# Nanobody swaps against a DUF167 protein

The target is a DUF167 domain-containing protein from Candidatus Saccharibacteria bacterium.

Target sequence: MNVTKVTLTVKPNSKTDLVQKVGDELVVRVKARAVDGKANETVIKLVADYLGLPKTHLQIKRGATGKHKVIEIDT

Starting nanobody, numbered sequentially along the chain: DVQLVESGGGLVQPGGSLRLSCAASESISGINFLAWYRQGPGEQRELVAVIFRYEFGIYADSVKGRFTISRDNAKNMVYLLMSNLRPEDTAVYYCNRLNSTPWGQGTQVTVSS

Backbone model:
Amino acid sequence: MNVTKVTLTVKPNSKTDLVQKVGDELVVRVKARAVDGKANETVIKLVADYLGLPKTHLQIKRGATGKHKVIEIDT
Amino acid sequence: DVQLVESGGGLVQPGGSLRLSCAASESISGINFLAWYRQGPGEQRELVAVIFRYEFGIYADSVKGRFTISRDNAKNMVYLLMSNLRPEDTAVYYCNRLNSTPWGQGTQVTVSS
Repeated sequence: MNVTKVTLTVKPNSKTDLVQKVGDELVVRVKARAVDGKANETVIKLVADYLGLPKTHLQIKRGATGKHKVIEIDT
Repeated sequence: DVQLVESGGGLVQPGGSLRLSCAASESISGINFLAWYRQGPGEQRELVAVIFRYEFGIYADSVKGRFTISRDNAKNMVYLLMSNLRPEDTAVYYCNRLNSTPWGQGTQVTVSS
């Protein structure tokens, strides 16, 4: 059984909200100065839009309060 | 009801390369994710790679670094570039909308030592 997980690195205090592919991972730039759990809704919205999925199909499985996060994609 | 037709399989030596093609019966620009699966002899079908919007791909550990999934929305095509092939990559390969029925006929890849 293959698992659909995506590793993210969140970079705060950026000039724009942006998702970029780096190898097999995503870098999520946010304008906010923090990478804590409060930013998670914004991160999910940006990643969902980038992947073309509804937000409800994404769940943070690891790193809810840190810059390194793992998102599980529900298909 | 998009139909997906796989092609490009064949017999190849270990270390060789193949590019599989998946032709869609209608536009794939509105399809957010497409995948390649494979089923080896006596095995269950397994996910190989998924391609999302903006060319982001996710791969099974067994193929990471060797396979590249891509899509061409203008041509309604999904591709799987397989390199450094191994005998354990021998399987029927299927293109699908993430485990959706019905499945196509697939395309056979045989890696013979």

All structures and binding effects here were predicted by computation, not measured.

## 1. N32->E

Binder N32, in CDR1, lay against target G52 and hydrogen-bonded to its backbone. With N32->E the design scored above the start and became the working design.

E32 rested on target L53 instead. The pose shifted, bringing binder F33, L47 and V50 against target T75, M1 and V3, respectively, while binder E55 lost its hydrogen bond to target K21. The new seating may have outweighed the lost bonds.

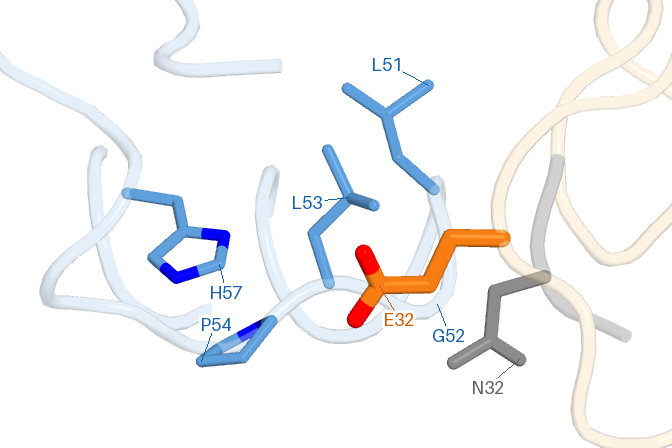
N32->E beside target G52 and L53, with the old side chain gray, the new one orange and target residues blue. These views use one predicted model apiece and draw its polar contacts as dashes; only those that persist from model to model count as bonds in the text.

## 2. N99->R

In CDR3, binder N99 had no lasting contact with the target. N99->R made binding more likely, by the model, and was carried forward.

R99 hydrogen-bonded to T75, the last residue of the target chain. Arginine's long reach may have helped, though that bond need not have been the cause.

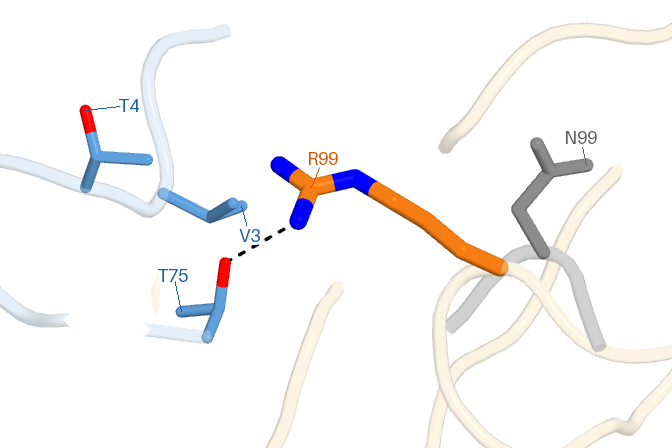
N99->R near target V3, T4 and T75.

## 3. F52->N

Binder F52, in CDR2, sat against target L51, L53 and I73. F52->N scored far below the working design.

The nanobody took a different pose, with N52 hydrogen-bonded to the backbone of target Y50. A small polar amide was probably a poor substitute for a ring covering aliphatic side chains.

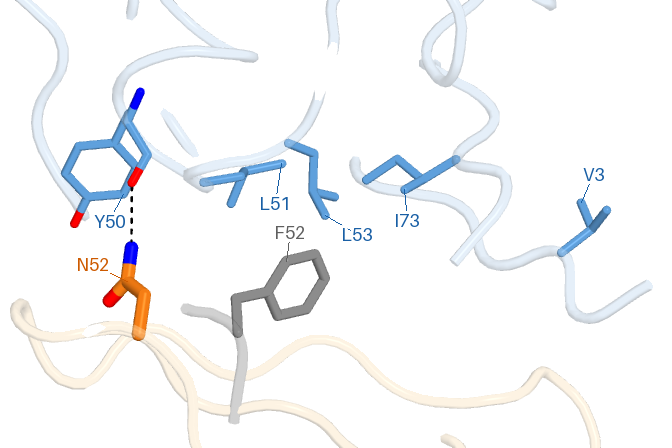
F52->N among target Y50, L51, L53 and I73.

## 4. R53->K

Binder R53, in CDR2, touched target G52 and hydrogen-bonded to its backbone, and also made a backbone-to-backbone bond with target L51. After R53->K, the model rated binding far less likely.

K53 still touched target G52, but without the hydrogen bonds. Since the positive charge remained, the shape and bonding geometry of arginine's guanidinium group probably mattered here, where a target helix ends.

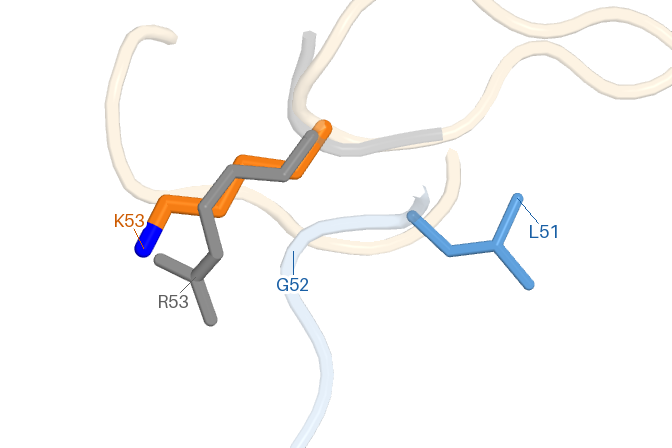
R53->K next to target L51 and G52.

## 5. E32->D

E32->D shortened the CDR1 side chain that leaned on target L53. The result scored below the working design.

D32 kept both the contact and the charge, so neither explained the drop. Glutamate's extra methylene may have fitted better against the leucine.

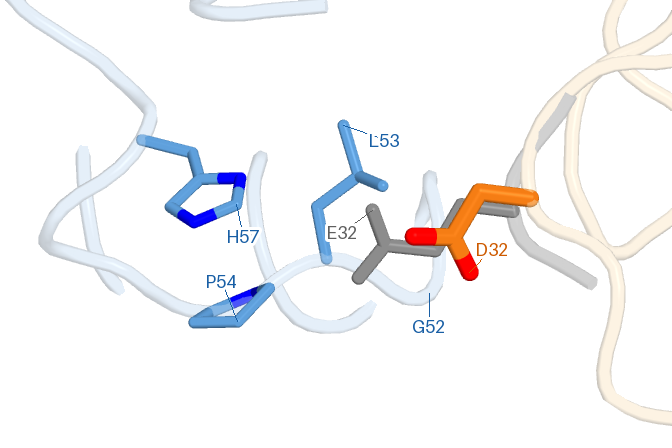
E32->D by target G52, L53 and P54.

## 6. E32->N

E32->N restored the starting residue at the same contact with target L53, now with binder R99 present. By the model, this variant was less likely to bind.

N32 also touched target L53, and binder F56 picked up target D24. Both shorter residues had trailed glutamate, whether charged or neutral, which suggested that length mattered.

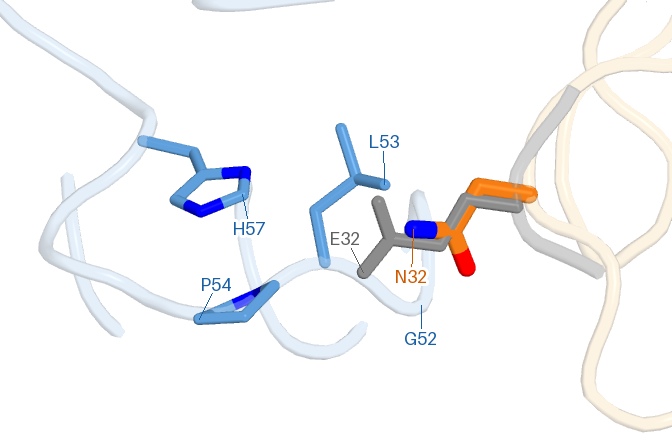
E32->N by target G52, L53 and P54.

## 7. Y59->K

Binder Y59, in CDR2, only grazed target M1. Y59->K scored about level with the working design and was not kept.

K59 formed a salt bridge with target D24, while binder framework residue K64 lost its own bridge to that aspartate. One lysine seemingly just replaced the other.

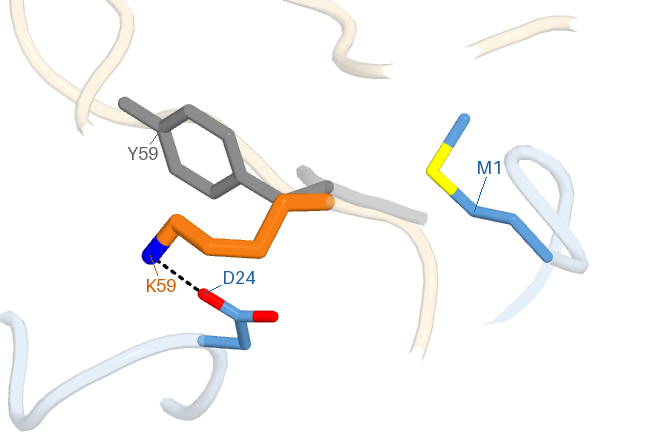
Y59->K near target M1 and D24.

## 8. Y54->G

The CDR2 ring of binder Y54 lay over target L51 and G52. Y54->G left the design far less likely to bind, by the model.

G54 made a backbone-to-backbone hydrogen bond with target L51, but binder R53 lost the equivalent bond. Removing the ring probably cost nonpolar cover, and glycine may also have loosened the loop.

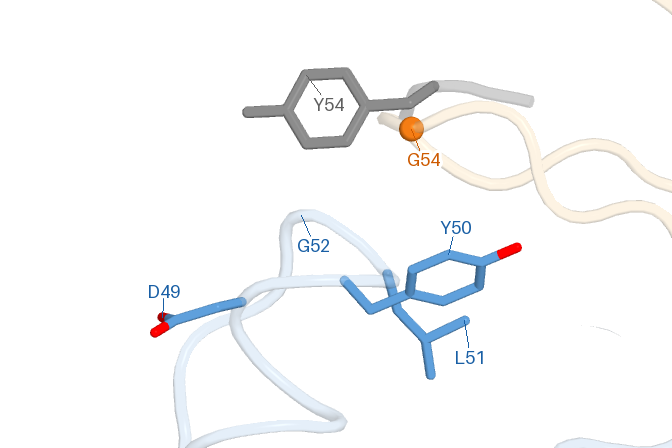
Y54->G beside target Y50, L51 and G52.

## 9. F56->I

Binder F56, in CDR2, nestled among target V6, K21, L26, Y50 and L51, between the strands and the helix. The F56->I variant scored far below the working design.

The model could not place this nanobody reliably, so no new contacts could be read. Isoleucine is hydrophobic too, but its smaller, branched shape presumably could not fill the same space.

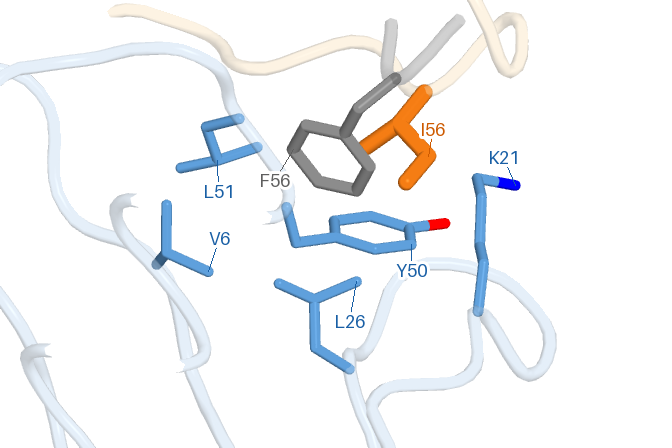
F56->I with target V6, K21, L26, Y50 and L51.

## 10. F52->L

F52->L put an aliphatic side chain where the binder's ring had met target L51, L53 and I73. Binding became far less likely, by the model.

L52 touched both leucines but missed target I73. Binder R53 lost its backbone bond to target L51 and its packing against G52, and binder F56 left target Y50. Together with the asparagine result, this suggested that the position needed the ring's size as well as its hydrophobicity.

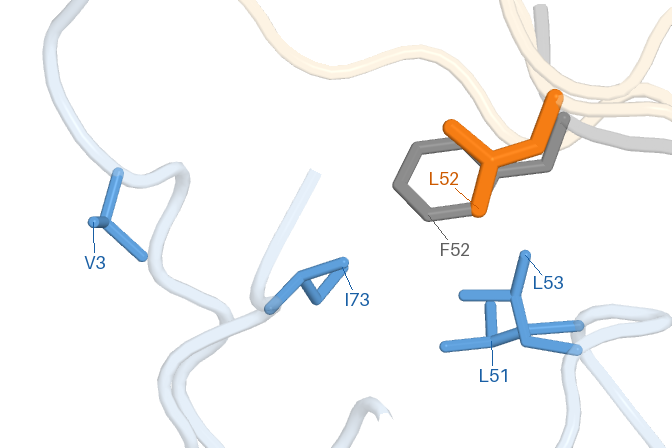
F52->L among target L51, L53 and I73.

## 11. G57->F

Binder G57, in CDR2, only brushed target K21. With G57->F, the score fell below that of the working design.

F57 found no stable partner, and the pose shifted. Binder R53 gained contacts with target D49, Y50 and L51, but binder E32, F33 and L47 came off target L53, T75 and M1, respectively. The added bulk may have altered the loop's shape.

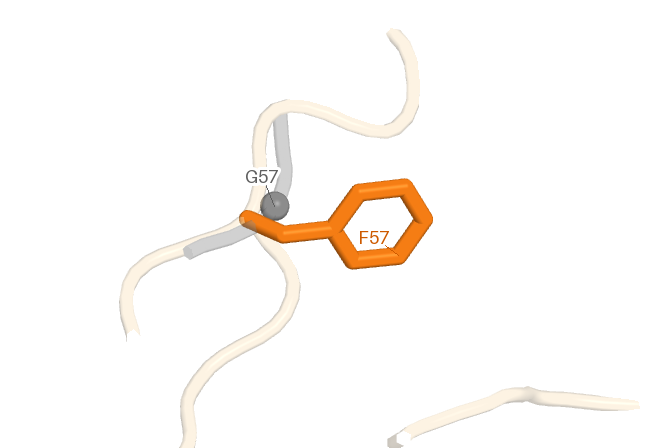
G57->F, with no target residue close enough to draw.

## 12. F33->W

In CDR1, binder F33 touched target L53 and T75. F33->W scored far below the working design.

W33 lay along target G52, L53 and P54 in a shifted pose, and binder L47 and V50 parted from target M1 and V3. The larger ring apparently levered the nanobody off the start of the target chain.

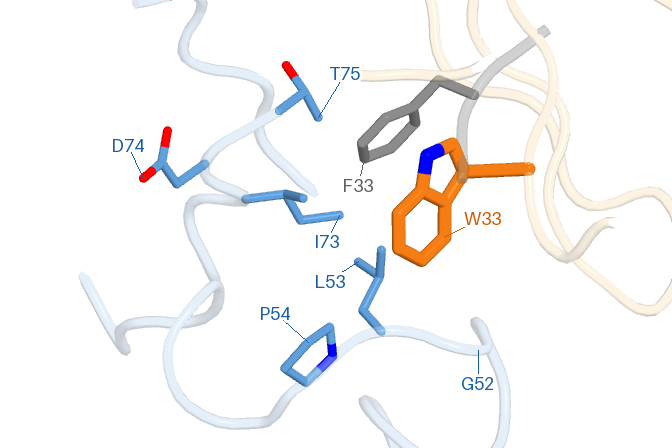
F33->W near target G52, L53, P54 and T75.

## 13. R99->D

R99->D reversed the charge of the CDR3 residue that hydrogen-bonded to target T75. The design was about as likely to bind as before, by the model, and R99 stayed.

D99 made no consistent contact, and binder L98 moved from target T75 to V3. Neither the bond nor the positive charge seemed essential, and the contacts left the earlier gain over asparagine unexplained.

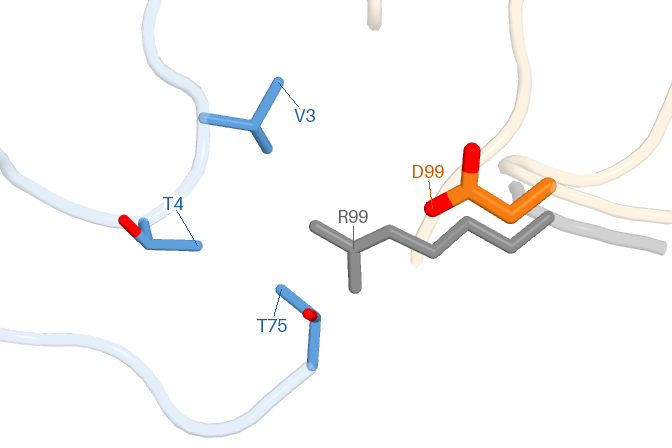
R99->D near target V3, T4 and T75.

## 14. G57->D

G57->D added an acidic side chain where the binder's glycine had scarcely reached target K21. It scored below the working design.

D57 formed a salt bridge with target K21, but the pose shifted and binder E32, F33 and L47 lost the same contacts as with phenylalanine. Such unlike side chains having similar effects suggested that the loop needed glycine's small size or backbone freedom.

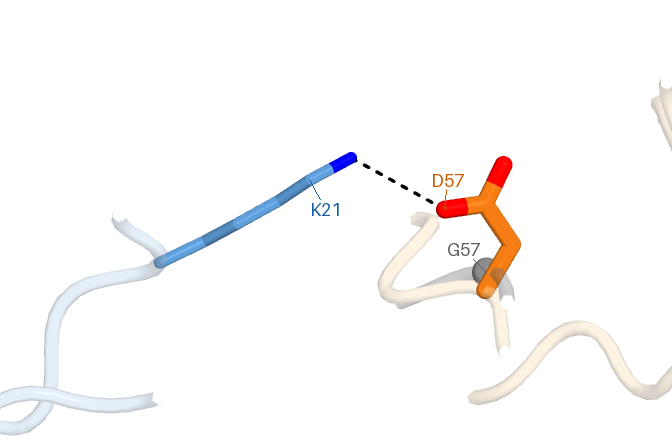
G57->D beside target K21.

## 15. Y54->F

Y54->F removed the hydroxyl from the binder ring covering target L51 and G52. The score was essentially unchanged, and tyrosine was retained.

F54 made the same contacts. Set beside the glycine result, this pointed to the ring as the useful part.

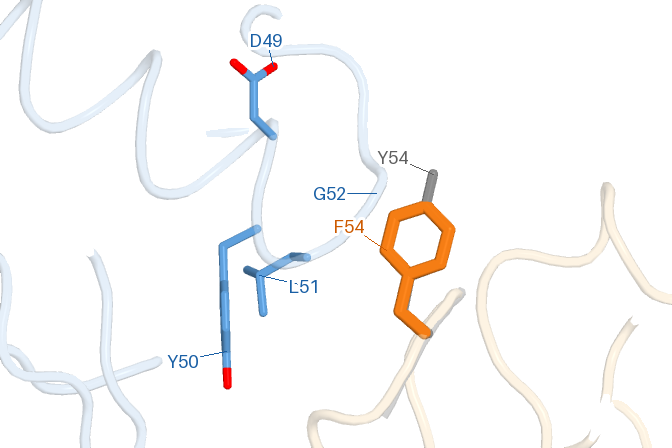
Y54->F beside target Y50, L51 and G52.

## 16. L98->R

Binder L98, in CDR3, rested against target T75. By the model, L98->R made binding less likely.

R98 had no persistent contact. The pose shifted, with binder F52 reaching target T75 while binder F33, L47 and V50 lost target L53, M1 and V3, respectively. A long charged side chain probably suited this edge less than a compact nonpolar one.

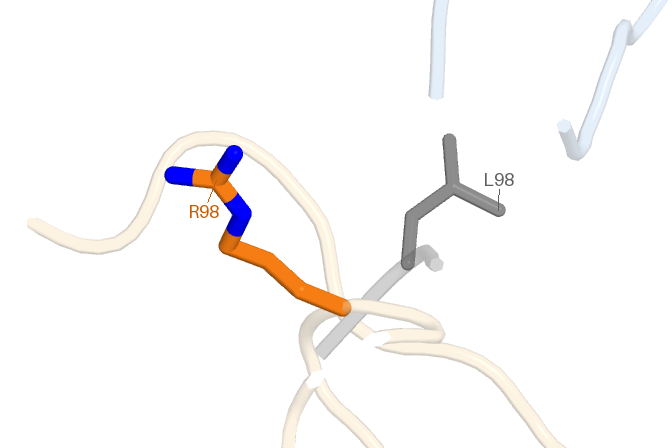
L98->R, with the old binder laid onto the new pose and no target residue near enough to draw.

## 17. Y59->H

Y59->H changed the CDR2 residue that made only glancing contact with target M1. This swap scored above the working design and was adopted.

H59 sat against target D24 and hydrogen-bonded to it through both side chain and backbone. Binder V50 gained target M1, and binder E55 touched target Y50 and recovered its backbone bond to K21. Unlike lysine, histidine engaged the aspartate without displacing binder K64, which may explain the gain.

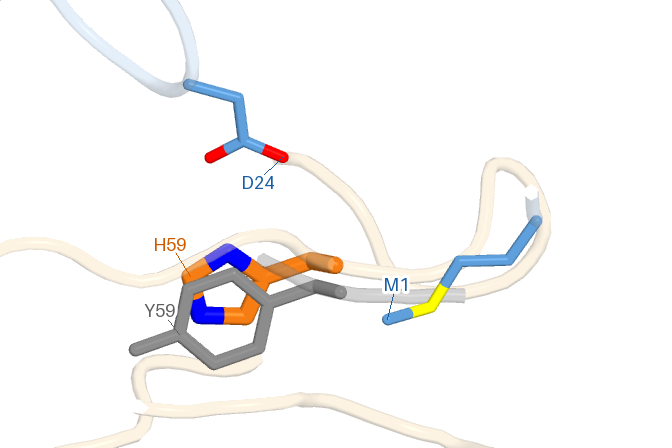
Y59->H near target M1 and D24.

## 18. F52->N

F52->N was tried again with binder H59 in place, replacing the ring that touched target L51, L53 and I73. The design was far less likely to bind, by the model.

In a different pose, N52 lay against target Y50 and hydrogen-bonded to its backbone. The added bonds at target D24 apparently could not make up for the missing ring.

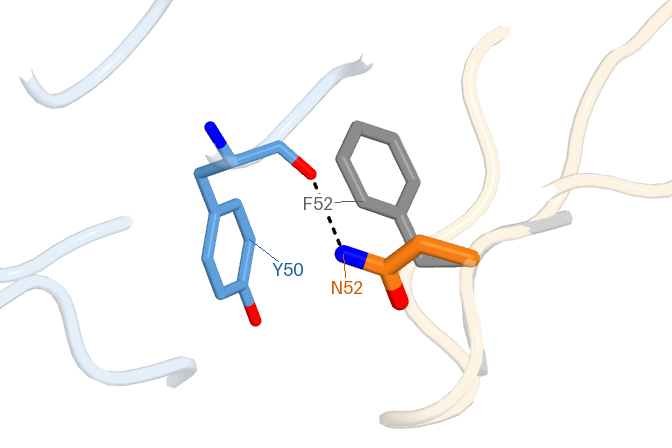
F52->N near target Y50, with the old binder laid onto the new pose.

## The final design

The best design carried N32->E, N99->R and Y59->H. It scored far above the start, and its interface was predicted with confidence.

Final sequence: DVQLVESGGGLVQPGGSLRLSCAASESISGIEFLAWYRQGPGEQRELVAVIFRYEFGIHADSVKGRFTISRDNAKNMVYLLMSNLRPEDTAVYYCNRLRSTPWGQGTQVTVSS

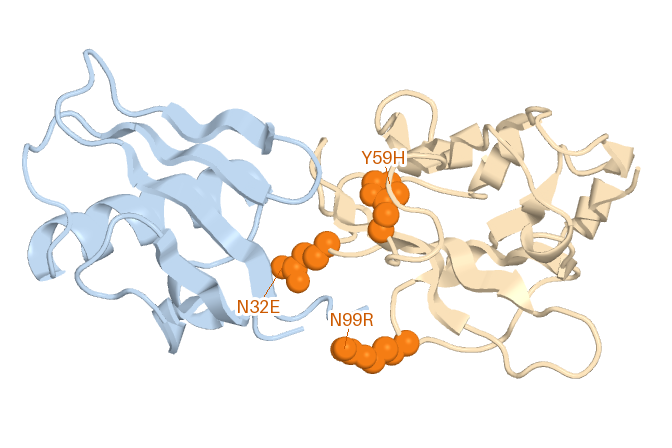
The final complex, with the target pale blue, the binder pale orange and side chains that differ from the start as orange spheres.

## What this target wants

The predictions favored an aromatic core built on CDR2: binder F52 against target L51, L53 and I73, binder F56 between the target's strands and helix, and a tyrosine or phenylalanine at binder 54 over target L51 and G52. They also favored binder R53 bonding to the target backbone, and phenylalanine rather than tryptophan at binder 33.

Around that core, the model preferred glutamate at binder 32 against target L53, histidine at binder 59 sharing target D24 with binder K64, glycine at binder 57, and leucine at binder 98 by target T75. Binder 99 accepted arginine or aspartate about equally.

The predictions argued against replacing the core rings with smaller side chains, substituting lysine for binder R53, or adding a side chain at binder 57. A new salt bridge brought no predicted benefit when it displaced an existing one or came with lost packing elsewhere.